The target is ADP-ribose pyrophosphatase from Halobacteriales.

Target sequence: MSLPERSRADVEDALADLAAEYGEFETVERETSLPLSAYRSAVERFEAGRVGGASAWLTDGAGAVLLVRRNGGDAWTDPGDTQRPGEALPETAQRAVADQTGLTADLTGVVQARVFEYTPTARDRPAVTVLTVVFAGTAAGDPHPRPDDDAAWWATPPDRVGYEDMRSFPFPSSRT

Starting minibinder sequence: MIAKVSFDGQEFEVDVDGNATLEEILKKVLIYVQNYYFLPDVTVDDLYEMLSAGDKELEFEPN

All structures here are computed rather than measured, so read every effect on binding as a prediction.

What does E49A do to the starting design? Binder Glu49, in the second helix, rests against the target's Pro35. Predicted binding is about the same. Alanine makes no lasting contact, which suggests that the glutamate's contact contributes little. The starting sequence remains the working design.

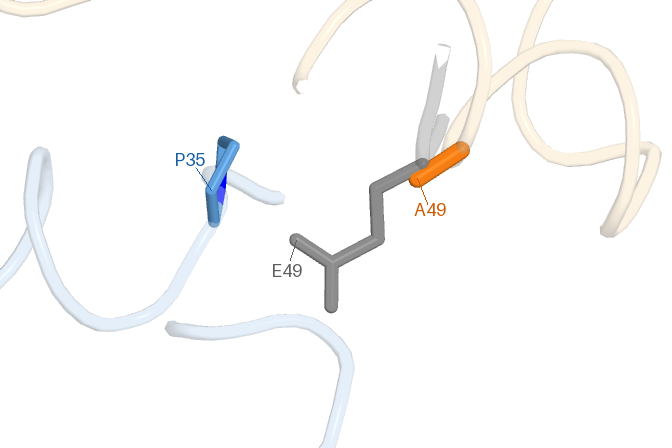
E49A beside target Pro35, with the old side chain in gray, the new one in orange and the target in blue. Each close-up shows one of several predicted models, with close polar atoms joined by dashes; the discussion ignores those that don't recur across predictions.

Does removing a charge with D15N matter? Asp15, on the binder's second strand, only grazes the target's Asp74 and Arg160. The substitution is expected to make little difference and is not kept. Asparagine still brushes Asp74, and such glancing contacts probably count for little.

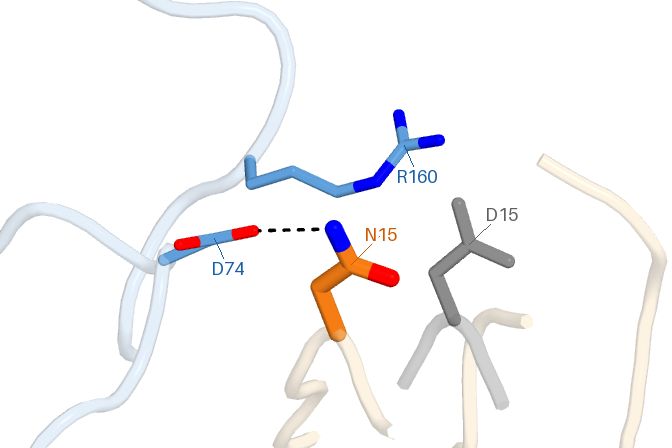
D15N with target Asp74 and Arg160.

How does Y36M/F38L/D46F fare? Tyr36, in the binder's first helix, hydrogen-bonds to target Arg30 and lies against Arg114, Phe116 and Tyr163. Binder Phe38, in the following loop, nestles among target Gly53, Ala54, Asp81, Thr82 and Thr132, while binder Asp46 touches target Pro35. This mutant is predicted to bind more weakly and is dropped. It cannot be placed reliably on the target, and no single substitution can be blamed.

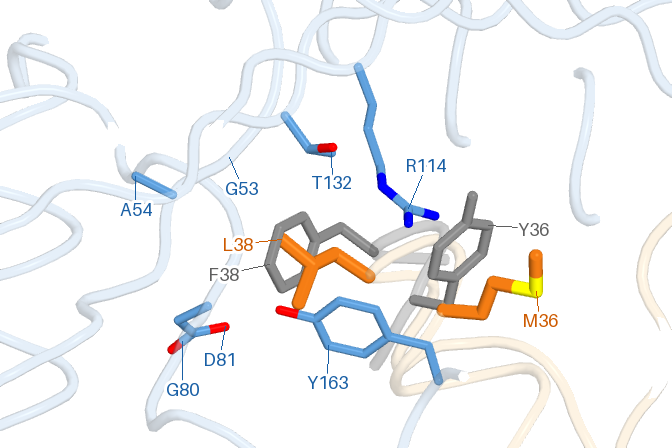
F38L and Y36M with target residues including Gly53, Asp81, Arg114 and Tyr163.

What about Y36M alone, replacing the ring that meets the target's Arg114, Phe116 and Tyr163? Predicted binding hardly moves, and tyrosine stays. Methionine only skims those residues, though new contacts elsewhere may compensate. The previous loss therefore probably involves F38L, D46F or the combination.

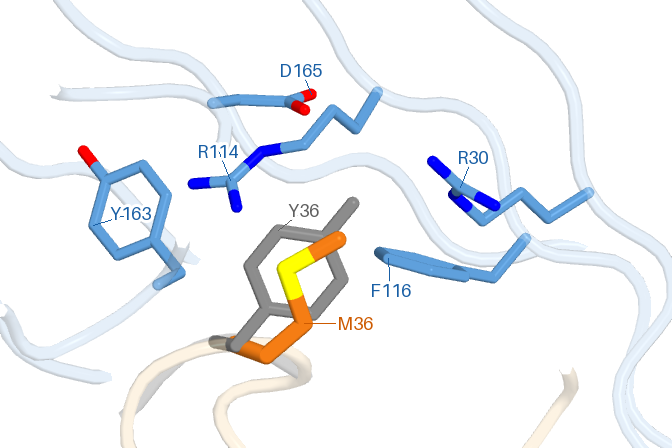
Y36M with target Arg30, Arg114, Phe116 and Tyr163.

Does the neighboring tyrosine need its hydroxyl, which Y37F removes? Binder Tyr37 leans on target Phe116, and its backbone hydrogen-bonds to target Tyr118. The substitution is expected to help, and it enters the working design. Phenylalanine keeps the Phe116 contact and adds none, so the contacts do not explain the gain. Possibly an unpartnered hydroxyl is costly to bury here.

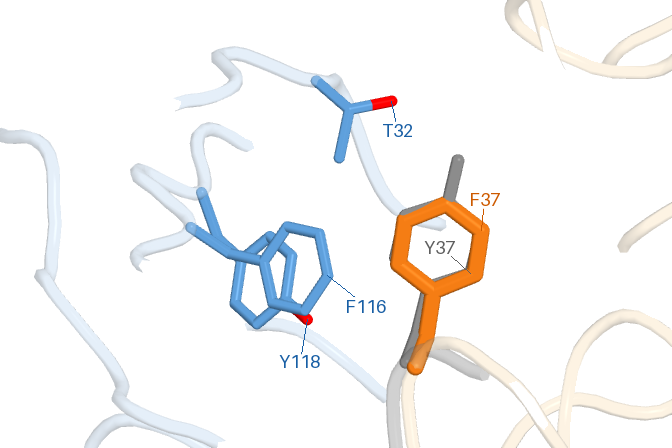
Y37F with target Thr32, Phe116 and Tyr118.

What follows from G9A/E11Q/L39D? On the binder, Gly9 has no regular partner, Glu11 lightly touches target Glu164, and the loop residue Leu39 sits against target Leu34 and Tyr118. Predicted binding is weaker, so the mutant is set aside. No dependable bound arrangement emerges. Placing a charge against a hydrophobic patch is a plausible cause, but the other substitutions may share the responsibility.

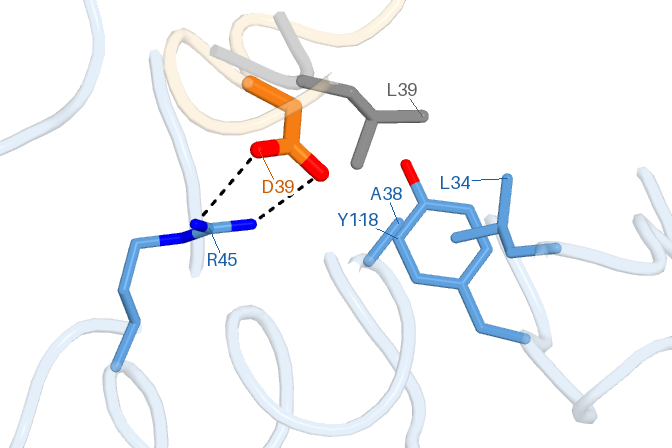
L39D with target Leu34, Ala38, Arg45 and Tyr118.

How does Y36L compare, putting leucine where the binder's tyrosine covers target Arg114, Phe116 and Tyr163? It is expected to hurt and is not adopted. The model leaves the binder's placement uncertain. Since methionine was tolerated, losing the ring is an incomplete explanation, and branched leucine may adapt less well than a flexible, unbranched chain.

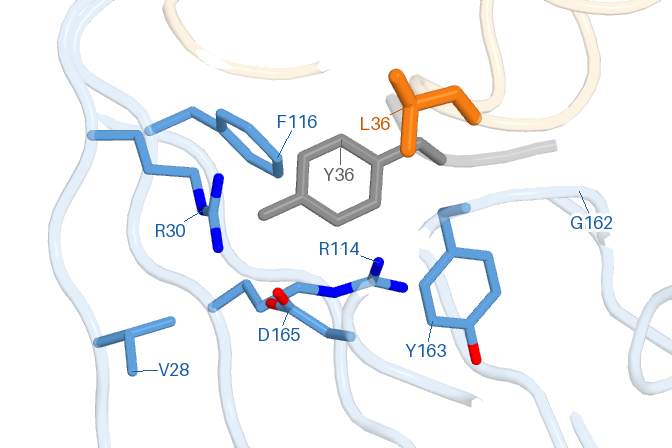
Y36L with target Arg30, Arg114, Phe116 and Tyr163.

What happens when N35Q lengthens an amide side chain? Asn35, in the binder's first helix, hydrogen-bonds to target Arg70 and touches Thr77. The mutant is predicted to bind more tightly and becomes the working design. Glutamine keeps the Arg70 bond and reaches the backbone of target Asp78, probably thanks to its extra carbon. Binder Glu11 also gains a backbone-to-backbone hydrogen bond with target Glu164, which may contribute.

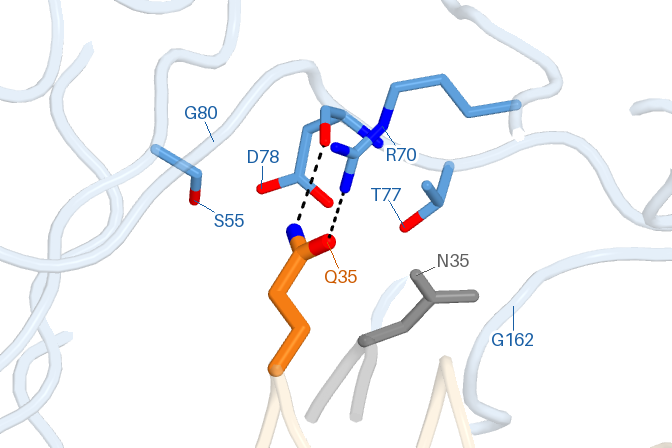
N35Q with target Arg70, Thr77, Asp78 and Gly80.

Does Y36F change anything? Binder Tyr36 still lies on target Arg114, Phe116 and Tyr163, with its backbone now bonded to target Thr132. Predicted binding is essentially unchanged, and the working design keeps tyrosine. Phenylalanine preserves the same packing, suggesting that the hydroxyl is dispensable.

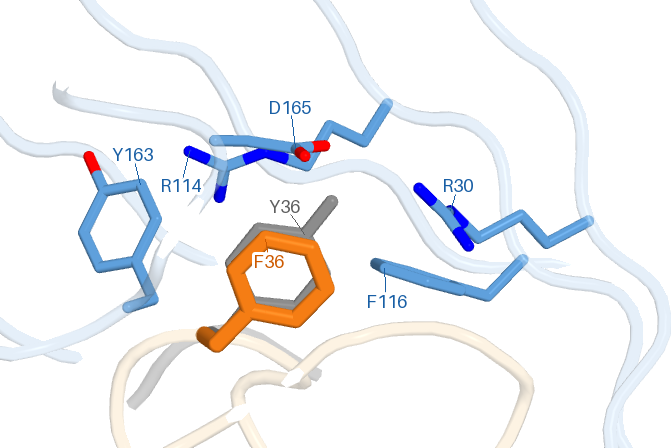
Y36F with target Arg114, Phe116 and Tyr163.

And Y36W, which offers the target's Arg114, Phe116 and Tyr163 a larger ring than tyrosine's? Predicted binding is much weaker, and the mutant is discarded. Tryptophan holds those contacts and reaches target Asp165, but the backbone bonds from binder Asp8 to target Arg30 and from binder Glu11 to target Glu164 disappear. Its bulk may push the binder's strands out of position.

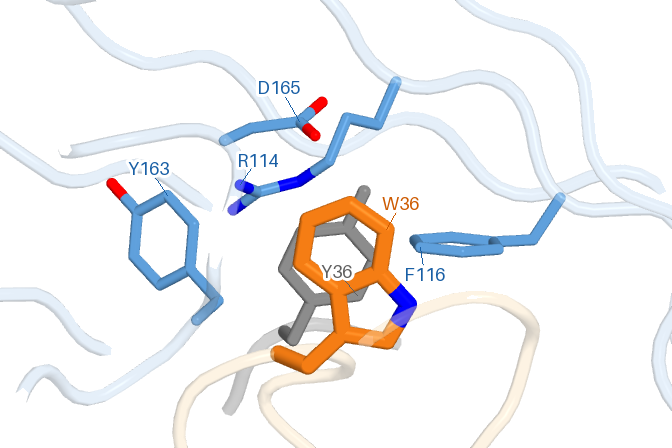
Y36W with target Arg114, Phe116, Tyr163 and Asp165.

What is the effect of Y32I, a turn earlier in the helix? Binder Tyr32 hydrogen-bonds to the backbone of target Ala75 and packs against Ala75 and Gly162. The substitution is expected to hurt, so tyrosine stays. Isoleucine retains the packing but has no side-chain group for the hydrogen bond, a likely part of the loss. The backbone bonds to target Arg30 and Glu164 vanish here too.

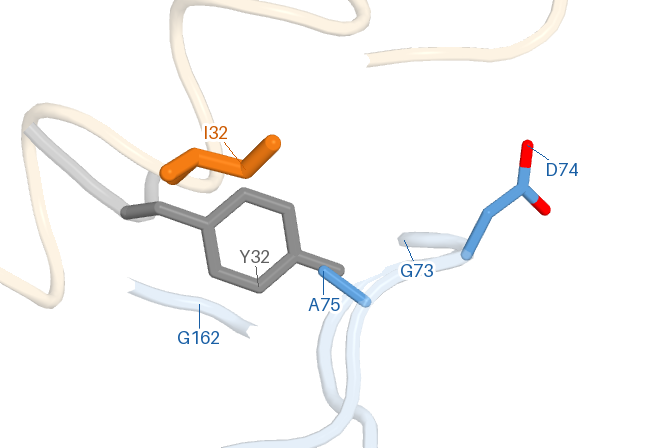
Y32I with target Gly73, Asp74, Ala75 and Gly162.

How does the target receive Q35L/Y36F/L39M? Binder Gln35 bonds to target Arg70 and Asp78, binder Tyr36 rests on the patch around target Phe116, and binder Leu39 meets target Leu34 and Tyr118. This mutant is predicted to bind more weakly and is passed over. Leucine at 35 forfeits the hydrogen bonds, methionine loses Tyr118, and phenylalanine keeps its packing. Because Y36F alone changed little, suspicion falls on the other two.

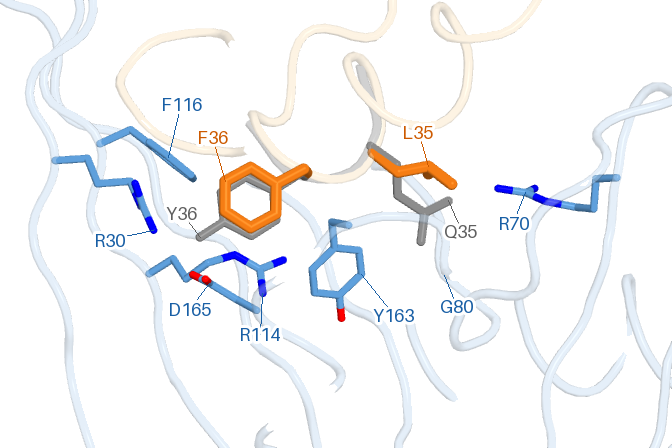
Y36F and Q35L with target Arg70, Gly80, Arg114, Phe116 and Tyr163.

What comes of trading a charge for a ring with D41Y? The binder's loop residue Asp41 touches target Ser41 and forms a salt bridge with target Arg45. The substitution is expected to hurt badly and is rejected. Tyrosine spreads over target Ala38, Ser41, Ala42 and Arg45, but the salt bridge is gone, as is the bond from binder Gln35 to target Arg70. Broader packing apparently cannot replace the charge pairing.

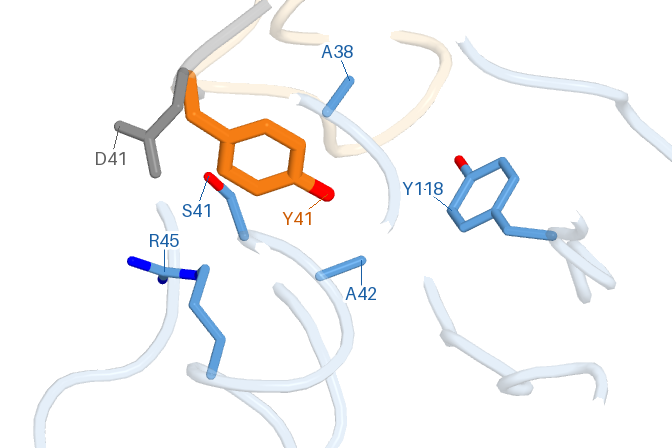
D41Y with target Ala38, Ser41, Ala42 and Arg45.

Which way does E13L go? Glu13, on the binder's second strand, lies near the target's similarly charged Glu164. Predicted binding is stronger, and leucine joins the working design. It packs against Glu164, probably turning a repulsion into a useful contact. Binder Lys28 also gains a salt bridge with target Asp74.

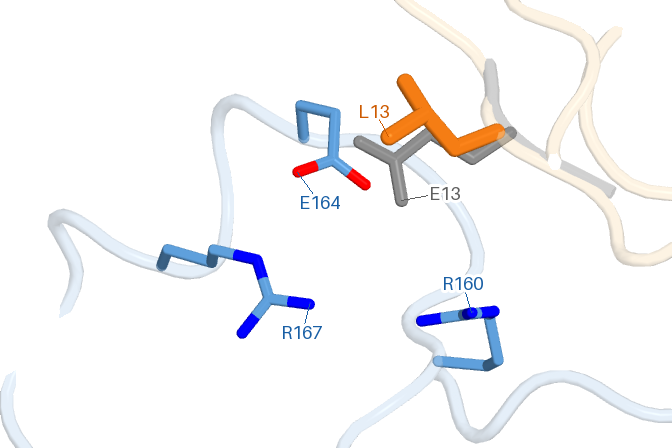
E13L with target Arg160, Glu164 and Arg167.

What does D8S/L51Y/A53S bring? Asp8, in the loop between the binder's first two strands, hydrogen-bonds to target Thr32 and, through its backbone, to target Arg30. Leu51 and Ala53, in the binder's second helix, have no persistent target contacts. The mutant is predicted to bind more tightly, and all three substitutions are carried forward. Serine at 8 keeps the old bonds and adds a side-chain bond to Arg30, while binder Asp55 and Glu57 gain bonds to target Thr121 and Ser33, respectively. Tyr51 and Ser53 remain out of contact but might act through the binder's fold, so the credit cannot be divided.

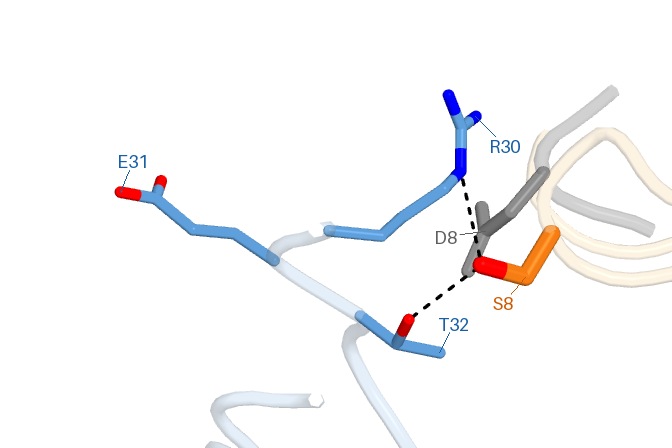
D8S with target Arg30, Glu31 and Thr32.

What does L39M do on its own? Binder Leu39 spans target Leu34 and Tyr118. Predicted binding weakens, and leucine is retained. Methionine again keeps Leu34 but loses Tyr118, and binder Gln35 loses its bond to target Asp78. Leucine's branched shape seems to fill this spot better.

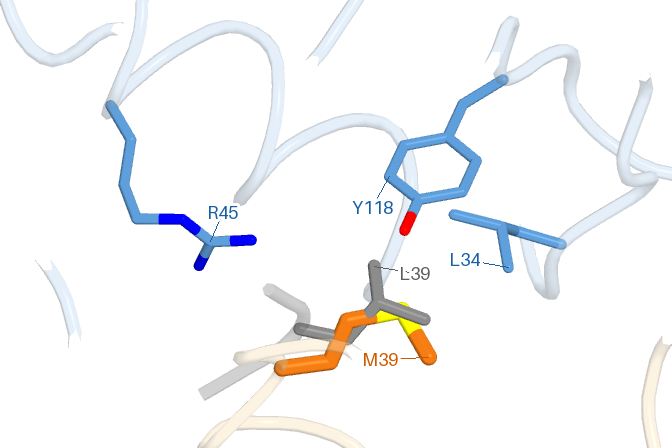
L39M with target Leu34, Arg45 and Tyr118.

Does V16I matter, given that Val16 on the binder's second strand makes no sustained contact with the target? The substitution is expected to hurt and is not kept. Isoleucine makes no such contact either, so any effect is probably indirect. Binder Ser8 loses its backbone bond to target Arg30 and its bond to Thr32, hinting that the added bulk shifts the strands.

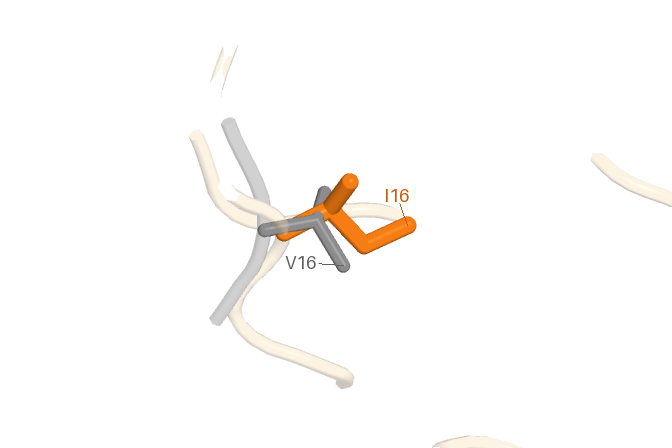
V16I, with no target residue close enough to be drawn.

The best design overall carries D8S/E13L/N35Q/Y37F/L51Y/A53S. It is predicted to bind far more tightly than the starting design, with a confidently modeled interface.

Final sequence: MIAKVSFSGQEFLVDVDGNATLEEILKKVLIYVQQYFFLPDVTVDDLYEMYSSGDKELEFEPN

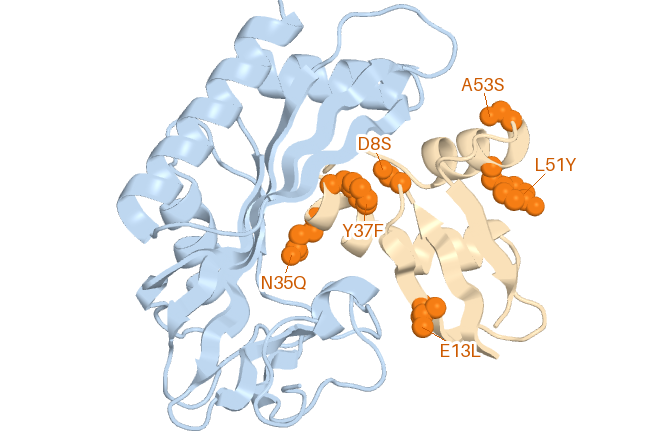
The final complex, with the target in pale blue, the binder in pale orange and the side chains that differ from the start as orange spheres.

The predictions favor a binder whose first helix and following loop carry a mixture of hydrophobic packing and well-placed polar groups. Binder position 37 prefers phenylalanine to tyrosine against target Phe116, and position 39 prefers leucine against target Leu34 and Tyr118. Position 36 accepts tyrosine, phenylalanine or methionine on target Arg114, Phe116 and Tyr163. Phe38 is well embedded near target Thr82 and seems worth keeping, though it was never changed alone.

Among the binder's polar groups, the models favor Tyr32 bonding to the backbone of target Ala75, Gln35 reaching the backbone of target Asp78, and Asp41 pairing with target Arg45. Around its strands, they favor leucine at 13 beside target Glu164 and, less certainly, serine at 8 beside target Arg30 and Thr32. They argue against tryptophan or leucine at 36, methionine at 39, a like charge facing target Glu164, and giving up polar partners for packing alone at 32 or 41. Even away from the interface, as at 16, extra bulk can weaken predicted binding.